The site considered here, on the twitching motility protein PilT from Actinomycetes, posed a problem of mixed chemistry. Its helices presented tryptophan, phenylalanine and leucine among polar and charged side chains, so a binder had to cover nonpolar surface while compensating the neighboring polar groups for the water they lost.

Target sequence: MSTIVYDAGALVAAEDGEERMWAIHKRVLARGVAPVVPATVLAEVWRGGRRQHRLGQFVQSCEVEGFSAESARAAGVLLSVAPHGVVDASVVECALRRACPCVTGNRSHLVDLAGTHRINIIDI

Starting minibinder, 65 residues: MSRRELALRRFHFLAAEALRERGDDDDDDDEAFNERLYRKLKAFAERNGLPGDVDEAIRELAEEL

Predicted complex (target, then binder):
Amino acid sequence: MSTIVYDAGALVAAEDGEERMWAIHKRVLARGVAPVVPATVLAEVWRGGRRQHRLGQFVQSCEVEGFSAESARAAGVLLSVAPHGVVDASVVECALRRACPCVTGNRSHLVDLAGTHRINIIDI
Amino acid sequence: MSRRELALRRFHFLAAEALRERGDDDDDDDEAFNERLYRKLKAFAERNGLPGDVDEAIRELAEEL
Repeated sequence: MSTIVYDAGALVAAEDGEERMWAIHKRVLARGVAPVVPATVLAEVWRGGRRQHRLGQFVQSCEVEGFSAESARAAGVLLSVAPHGVVDASVVECALRRACPCVTGNRSHLVDLAGTHRINIIDI
Repeated sequence: MSRRELALRRFHFLAAEALRERGDDDDDDDEAFNERLYRKLKAFAERNGLPGDVDEAIRELAEEL
């Protein structure tokens, strides 16, 4: 079974308690699959403190993927085609490498970075 | 992913769901809530054969609440 990649907007939606995001996550876990959170995404949203305890447990139900040198080089190549951030590029790189969908609130950025590659997006 | 790894991730999601419910519309009795949360998570761990390392995670979560 293929996994699914979450971007920063997905984690913000989870932190805000948004019903659509929590329903997506529950369905993914029910299929026996752990969603992937790129470590760059975690760094973008995590600040620590008590208000993030719920997000912390949510993320522990996911697989956090480290940002390797190989992935960094591939993300850099994606950035050559669109003027977006490293975090968005790392999400696109992860989704393309894993051949899996991405949950995002920012479709246009990810489509731009994907260039001619096909990327499946689940909007939130 | 192994059956055990999946059960552990579902344990954390159960904790996240309980915390979501508390933050949205639940009562103010933190001690009673924490006790119910602890019992719920422990029962889940027992039903799913999760090991003693889950007990530490439960204790840490209860202390943070």

All structures were computed rather than measured, and every statement about binding is a prediction drawn from a modeled interface. At the start, the binder laid its first helix across the site, while its third helix reached the target's His53 and Gln57. Each step mutated the best binder so far, called the baseline, and was judged against it.

## Step 1: R4E

Arg4, in the binder's first helix, had no steady contact with the target. With the charge reversal R4E, predicted affinity increased relative to the starting design. Glu4 made no steady contact either, so the interface offered no direct explanation. The mutation was carried forward.

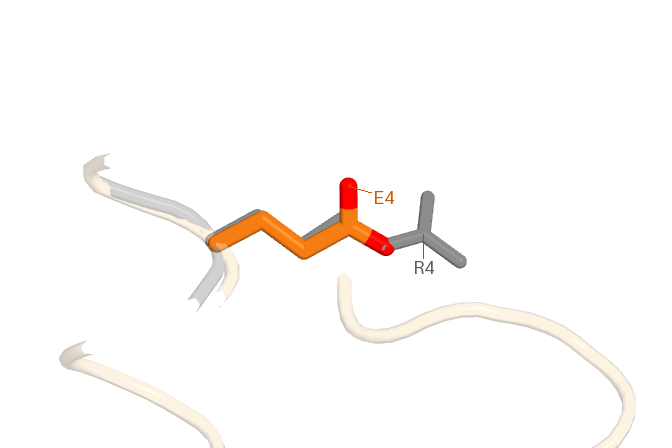
R4E is shown with the old side chain in gray and the new one in orange; target residues, blue in close-ups, were too distant to be drawn here. Here and below, any dashes link polar atoms that lie close in one sampled model; the text counts only contacts that most of the models share.

## Step 2: L19M, D28E, L61T

L19M altered a first-helix leucine resting on the target's Arg54, L61T a third-helix leucine resting on its Gln57, and D28E a loop residue with no lasting target contact. In the modeled complex, the variant bound more favorably than the baseline, and all three mutations were kept.

Met19 lay against both Arg54 and Gln57, Thr61 only grazed Gln57, and Glu28 stayed out of contact. The flexible methionine may have fitted better along these long target side chains, although its contribution was not isolated.

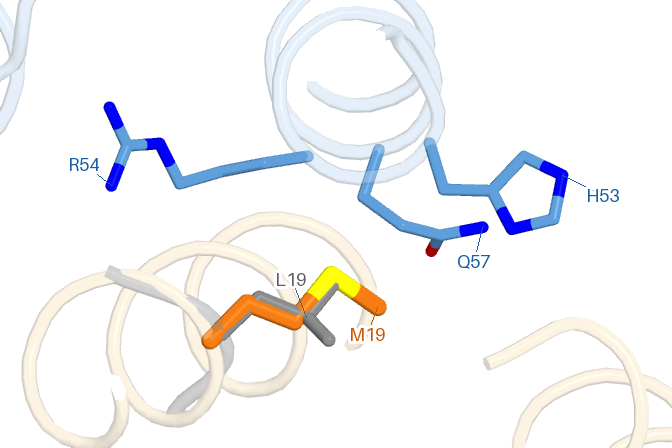
L19M is shown with the target's His53, Arg54 and Gln57.

## Step 3: R10S, F13R, L65M

The binder's Arg10 hydrogen-bonded to the target backbone at Leu29 and Ala30, and its Phe13 lay against the target's Trp22, His25, Lys26 and Leu29. The backbone of its terminal Leu65 bonded to the target's Arg50. With R10S, F13R and L65M, predicted binding was far weaker, and the baseline stood.

The variant could not be placed on the target with confidence. A charged arginine in the largely nonpolar patch around position 13 was a plausible cause, but the other mutations could not be excluded.

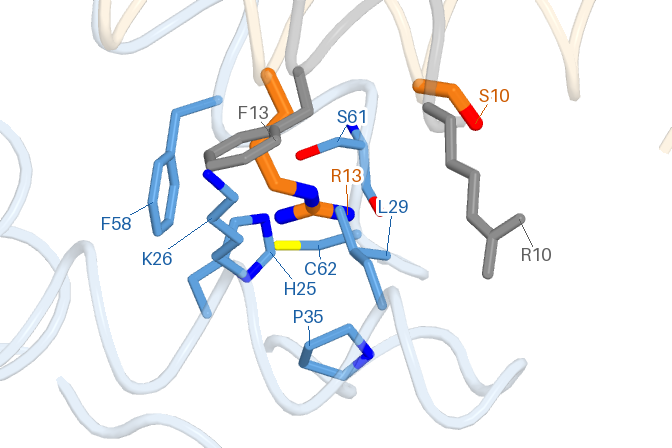
F13R and R10S are laid onto the earlier design's pose, near target residues including His25, Lys26, Leu29 and Phe58.

## Step 4: R10Q

R10Q replaced only the binder's Arg10, the hydrogen-bond donor to the backbone of the target's Leu29 and Ala30. The variant's predicted affinity increased, and it became the baseline.

Gln10 merely brushed Leu29, so those hydrogen bonds appeared dispensable. They may not have repaid the cost of immobilizing and partly desolvating a long, charged side chain.

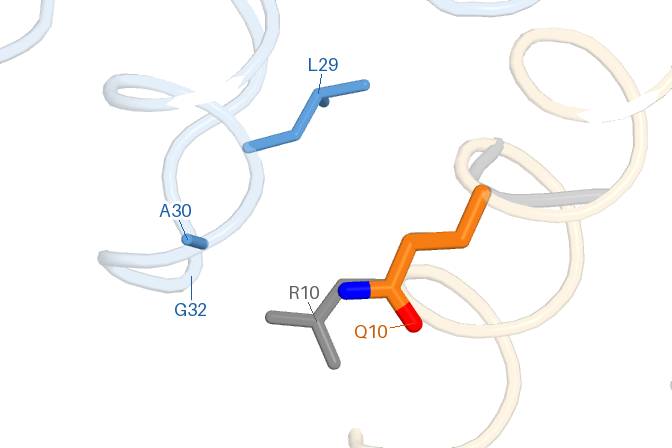
R10Q is shown beside the target's Leu29, Ala30 and Gly32.

## Step 5: V54P, A62I, E64Q

In the binder's third helix, Val54 and Ala62 had no steady target contact, whereas Glu64 leaned on the target's His53 and made backbone hydrogen bonds to Arg50 and His53. With V54P, A62I and E64Q, computed affinity rose above the baseline, and the set was carried forward.

Gln64 kept the contacts with His53 but not the bond to Arg50, while Pro54 and Ile62 remained off the interface. The contacts did not account for the gain.

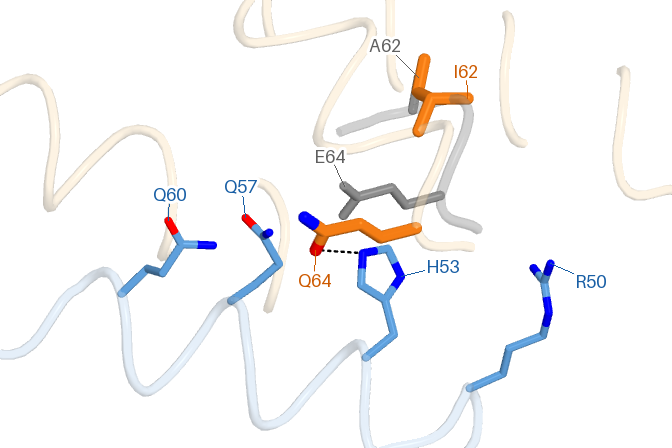
E64Q and A62I are shown with the target's Arg50, His53, Gln57 and Gln60.

## Step 6: H12R

His12, in the binder's first helix, hydrogen-bonded to the target's Gln57 and sat against Gln60 and Ser61. In the modeled complex, the H12R variant bound far less favorably than the baseline and was set aside.

Arg12 still touched Gln60 and Ser61, but the bond to Gln57 was gone. The binder's Ala15, Ala16 and Met19 also lost contact with the target's Gln57, Phe58 and Arg54, respectively, although its Leu65 reached Gln57. The compact imidazole probably supplied a hydrogen bond at a distance that let the rest of the helix lie close.

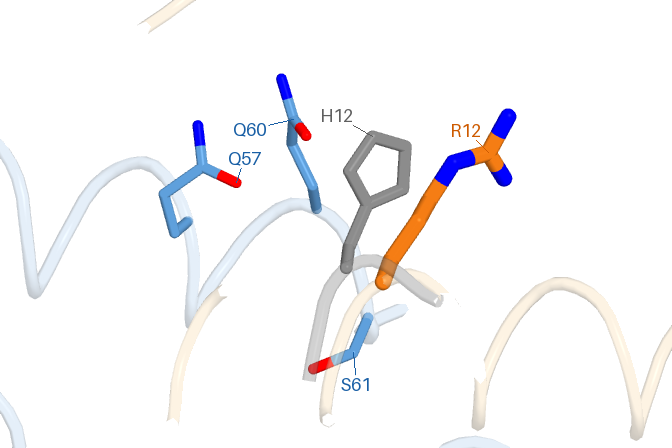
H12R is shown against the target's Gln57, Gln60 and Ser61.

## Step 7: F13S, A16W, M19S

F13S removed the binder's ring from the patch between the target's Trp22 and Leu29. A16W enlarged an alanine facing the target's Trp22, Gln57 and Phe58, and M19S shortened a methionine lying across its His53, Arg54 and Gln57. The variant was predicted to bind far less strongly than the baseline and was dropped.

Trp16 made extensive contacts, including a hydrogen bond to the target backbone at Ala14. However, Ser13 scarcely reached the surface, Ser19 retained only Arg54, and the binder's Arg20 lost contact with Trp22. Bulk added at one position apparently could not replace packing removed at others, and may itself have been disruptive.

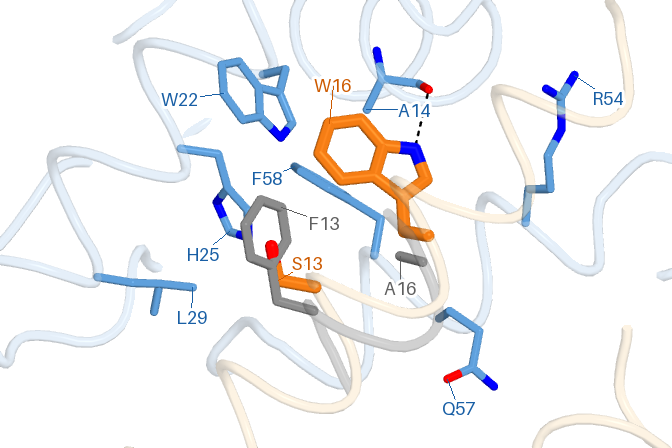
A16W and F13S are shown among target residues including Ala14, Trp22, His25, Leu29 and Phe58.

## Step 8: F13L, Q64L, L65I

F13L offered the same patch an aliphatic side chain in place of the ring. Q64L and L65I changed the binder's last two residues, which both rested on the target's His53. Predicted affinity decreased, leaving the baseline unchanged.

Leu13 kept the target's Trp22, Lys26 and Leu29 but lost His25. Leu64 and Ile65 preserved their backbone hydrogen bonds but no longer packed against His53. Either loss could have mattered, though the milder decline suggested that leucine suited position 13 better than arginine or serine.

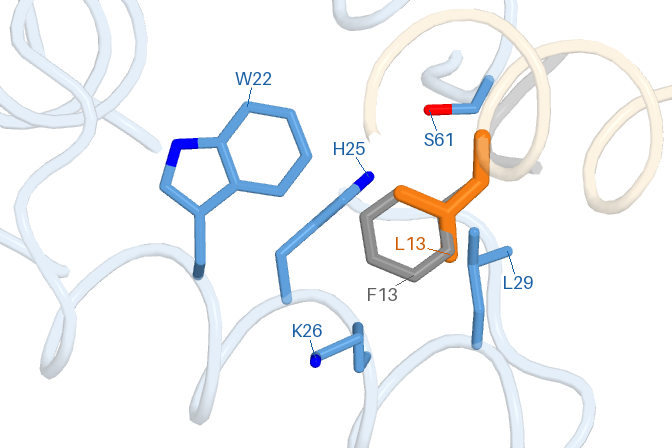
F13L is shown with the target's Trp22, His25, Lys26, Leu29 and Ser61.

## Step 9: Q10F, H12F, Q64E

The binder's Gln10 grazed the target's Leu29, its His12 bonded to Gln57, and its Gln64 engaged His53. With Q10F, H12F and Q64E, computed affinity fell far below the baseline, and none was kept.

Phe10 settled on the target's Leu29 and Ala30, and Glu64 gained a hydrogen bond to Gln57. Phe12 retained the packing of histidine but could not form its hydrogen bond, and the binder's Ala15 again parted from Gln57. The resemblance to H12R pointed to position 12, where a ring alone seemed insufficient.

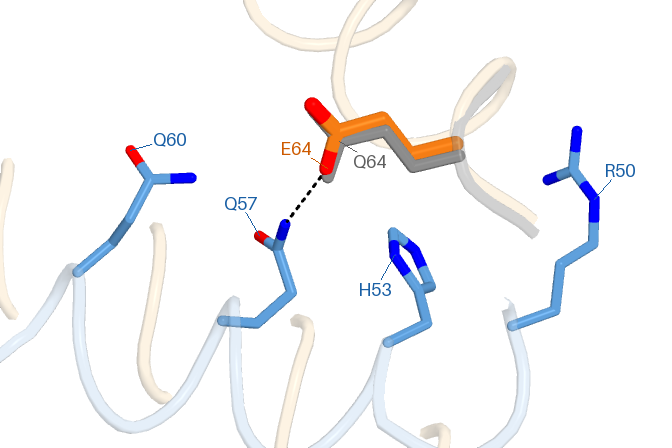
Q64E is shown near the target's Arg50, His53, Gln57 and Gln60.

## Step 10: H12Y, A16K, M19H

H12Y, A16K and M19H changed successive turns of the binder's first helix, where His12, Ala16 and Met19 all touched the target's Gln57. Modeled binding was far less favorable than for the baseline, which was retained.

No reliable pose emerged, so new contacts could not be assigned. Lysine may have forced bulk and charge into the space beside the target's Trp22 and Phe58, and tyrosine was unlikely to reproduce the bonding geometry of histidine.

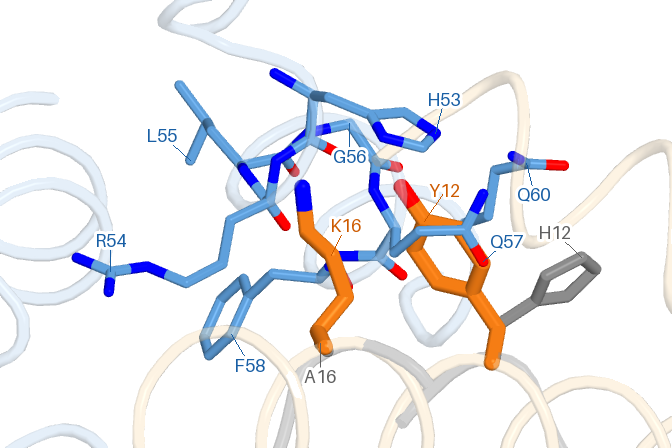
A16K and H12Y are laid onto the earlier design's pose, with target residues including Arg54, Gln57, Phe58 and Gln60.

## Step 11: R9K, M19Y, E63R

R9K replaced a binder arginine that formed a salt bridge with the target's Glu63, bonded to the backbone of Cys62 and touched Ala34 and Ser61. M19Y replaced the methionine spanning the target's His53, Arg54 and Gln57, while E63R changed the binder's own Glu63, which had no steady contact. The variant was predicted to bind less strongly than the baseline and was not adopted.

Lys9 preserved the salt bridge and hydrogen bond but lost its packing against the target's Glu63. Tyr19 lost Gln57, and Arg63 stayed clear of the target. Poorer fit at position 9 or 19 was a reasonable inference.

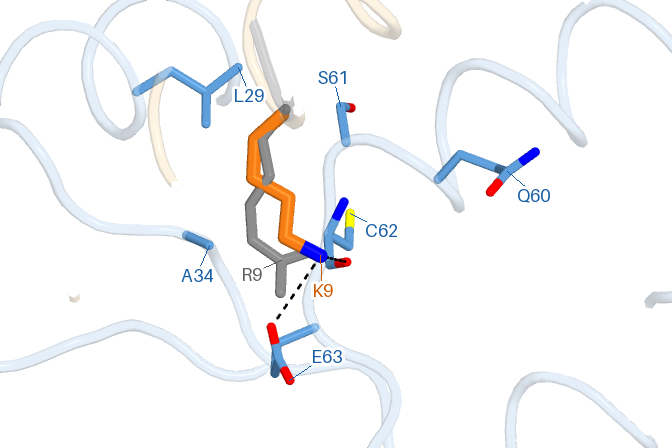
R9K is shown with target residues including Ala34, Ser61, Cys62 and Glu63.

## Step 12: F13E, E17W

F13E put a carboxylate where the binder's phenyl ring had covered the Trp22 and Leu29 patch. E17W replaced a glutamate that touched the target's Trp22 and paired with its Lys26. Predicted affinity decreased sharply, and the baseline stood.

The modeling gave no trustworthy arrangement of the complex. As in step 3, the cost of burying a charge at position 13 was a likely factor, perhaps compounded here by removal of the salt bridge.

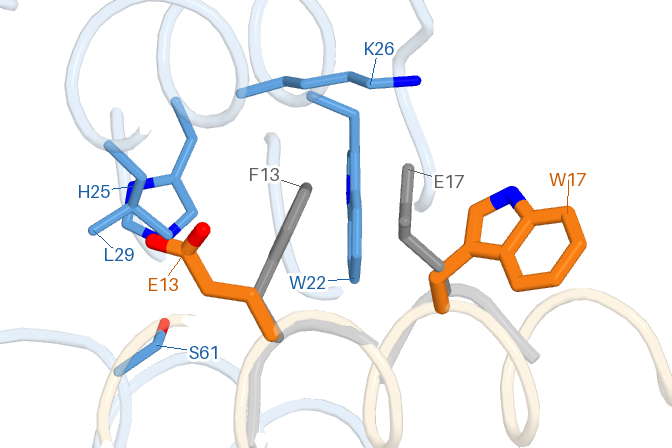
F13E and E17W are laid onto the earlier design's pose, beside the target's Trp22, His25, Lys26, Leu29 and Ser61.

## Step 13: E5R, R20A

The binder's Glu5 sat near the like charge of the target's Glu63. Its Arg20 hydrogen-bonded to the target backbone at Gly17 and lay against Gly17, Trp22 and Arg54. With E5R and R20A, computed affinity decreased relative to the baseline, and the pair was discarded.

Arg5 formed a salt bridge with Glu63, but Ala20 retained only Arg54. Losing the reach of Arg20 probably outweighed any benefit from the new ion pair, although neither mutation was tried alone.

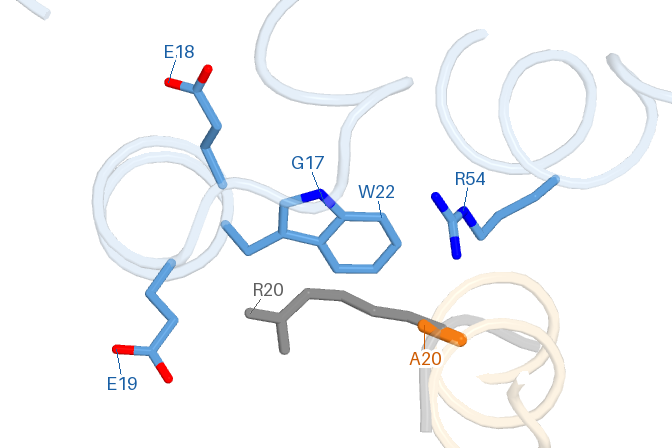
R20A is shown with the target's Gly17, Glu18, Glu19, Trp22 and Arg54.

## Step 14: H12M, M19L, T61L

H12M replaced the binder histidine bonded to the target's Gln57. M19L and T61L restored the starting leucines, where Met19 spanned the target's His53, Arg54 and Gln57 and the backbone of Thr61 now bonded to His53. In the modeled complex, the variant bound far less favorably than the baseline and was set aside.

Met12 touched Gln60 and Ser61 without bonding to Gln57, Leu19 lost Arg54, and Leu61 only skimmed Gln57. The missing hydrogen bond, shared with the Arg12 and Phe12 variants, was the most consistent explanation.

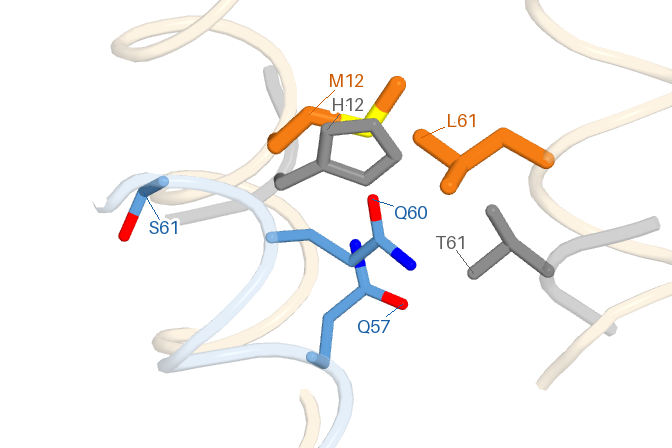
H12M and T61L are shown with the target's Gln57, Gln60 and Ser61.

## Step 15: N34K, T61V

N34K changed a residue in the binder's second helix that had no steady target contact. T61V exchanged a hydroxyl for a methyl group on Thr61, whose backbone bonded to the target's His53. The variant was predicted to bind more strongly than the baseline, and both mutations were kept.

Val61 gave up that bond and packed against the target's Gln57, while Lys34 remained out of contact. A small nonpolar group may have suited the methylenes of glutamine, but an indirect effect of Lys34 was also possible.

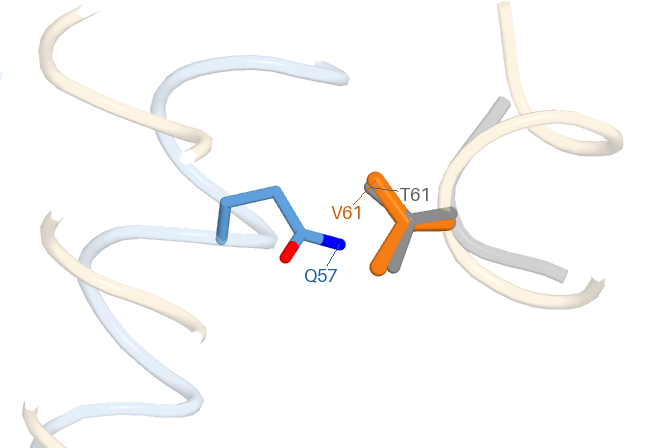
T61V is shown beside the target's Gln57.

## Step 16: Q64E

The binder's Gln64 rested on the target's His53, bonded to it through the backbone, and by now also hydrogen-bonded to Gln57. With Q64E alone, predicted affinity was roughly maintained, and the baseline was left as it was.

Glu64 still touched and hydrogen-bonded to His53 but lost Gln57. Elsewhere, the binder's Glu17 gained a salt bridge to the target's Lys26, while its Arg9 lost one to Glu63. These changes may have offset each other, and the result made Q64E an unlikely cause of the decline in step 9.

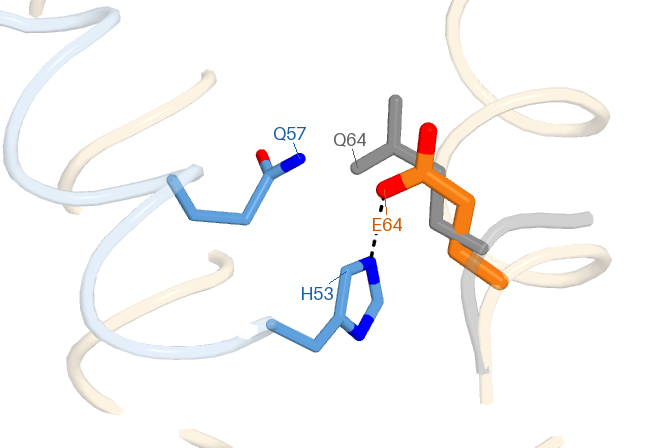
Q64E is shown with the target's His53 and Gln57.

## The resulting design

The best design was that of step 15, which carried R4E, R10Q, L19M, D28E, N34K, V54P, L61V, A62I and E64Q relative to the start. Its interface was modeled with confidence, and its predicted binding was far better than that of the starting design.

Final sequence: MSREELALRQFHFLAAEAMRERGDDDDEDDEAFKERLYRKLKAFAERNGLPGDPDEAIREVIEQL

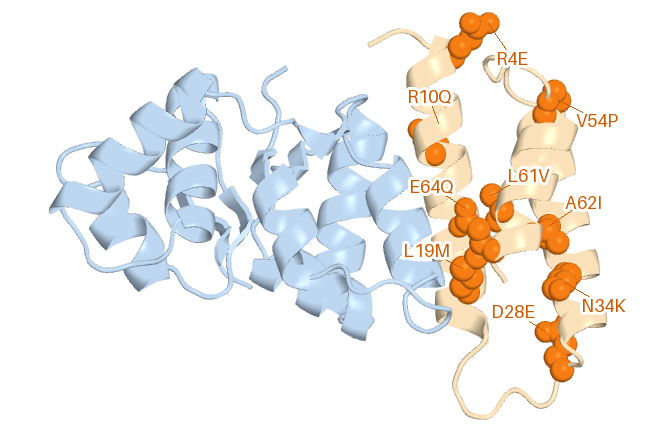
The whole final complex is shown with the target in pale blue, the binder in pale orange and the side chains that differ from the start as orange spheres.

The predictions favored preserving the central contacts of the binder's first helix. The clearest preference was for histidine at position 12, hydrogen-bonded to the target's Gln57. Evidence from combined mutations also supported Phe13 on the target's Trp22 and Leu29 patch, a small Ala16 beside its Phe58, and a flexible Met19 along its Arg54 and Gln57. On either side, the binder's Arg9 and Arg20 combined packing with hydrogen bonds to the target backbone.

Predicted gains came around this core, with neutral glutamine at binder position 10 and with sets of mutations that included Val61 or residues away from the interface. Position 64 accepted glutamine or glutamate about equally. The predictions disfavored every replacement tried for His12, along with variants that put a charged or small polar residue at position 13, added bulk at position 16 or shortened Arg20, even when they formed new contacts elsewhere.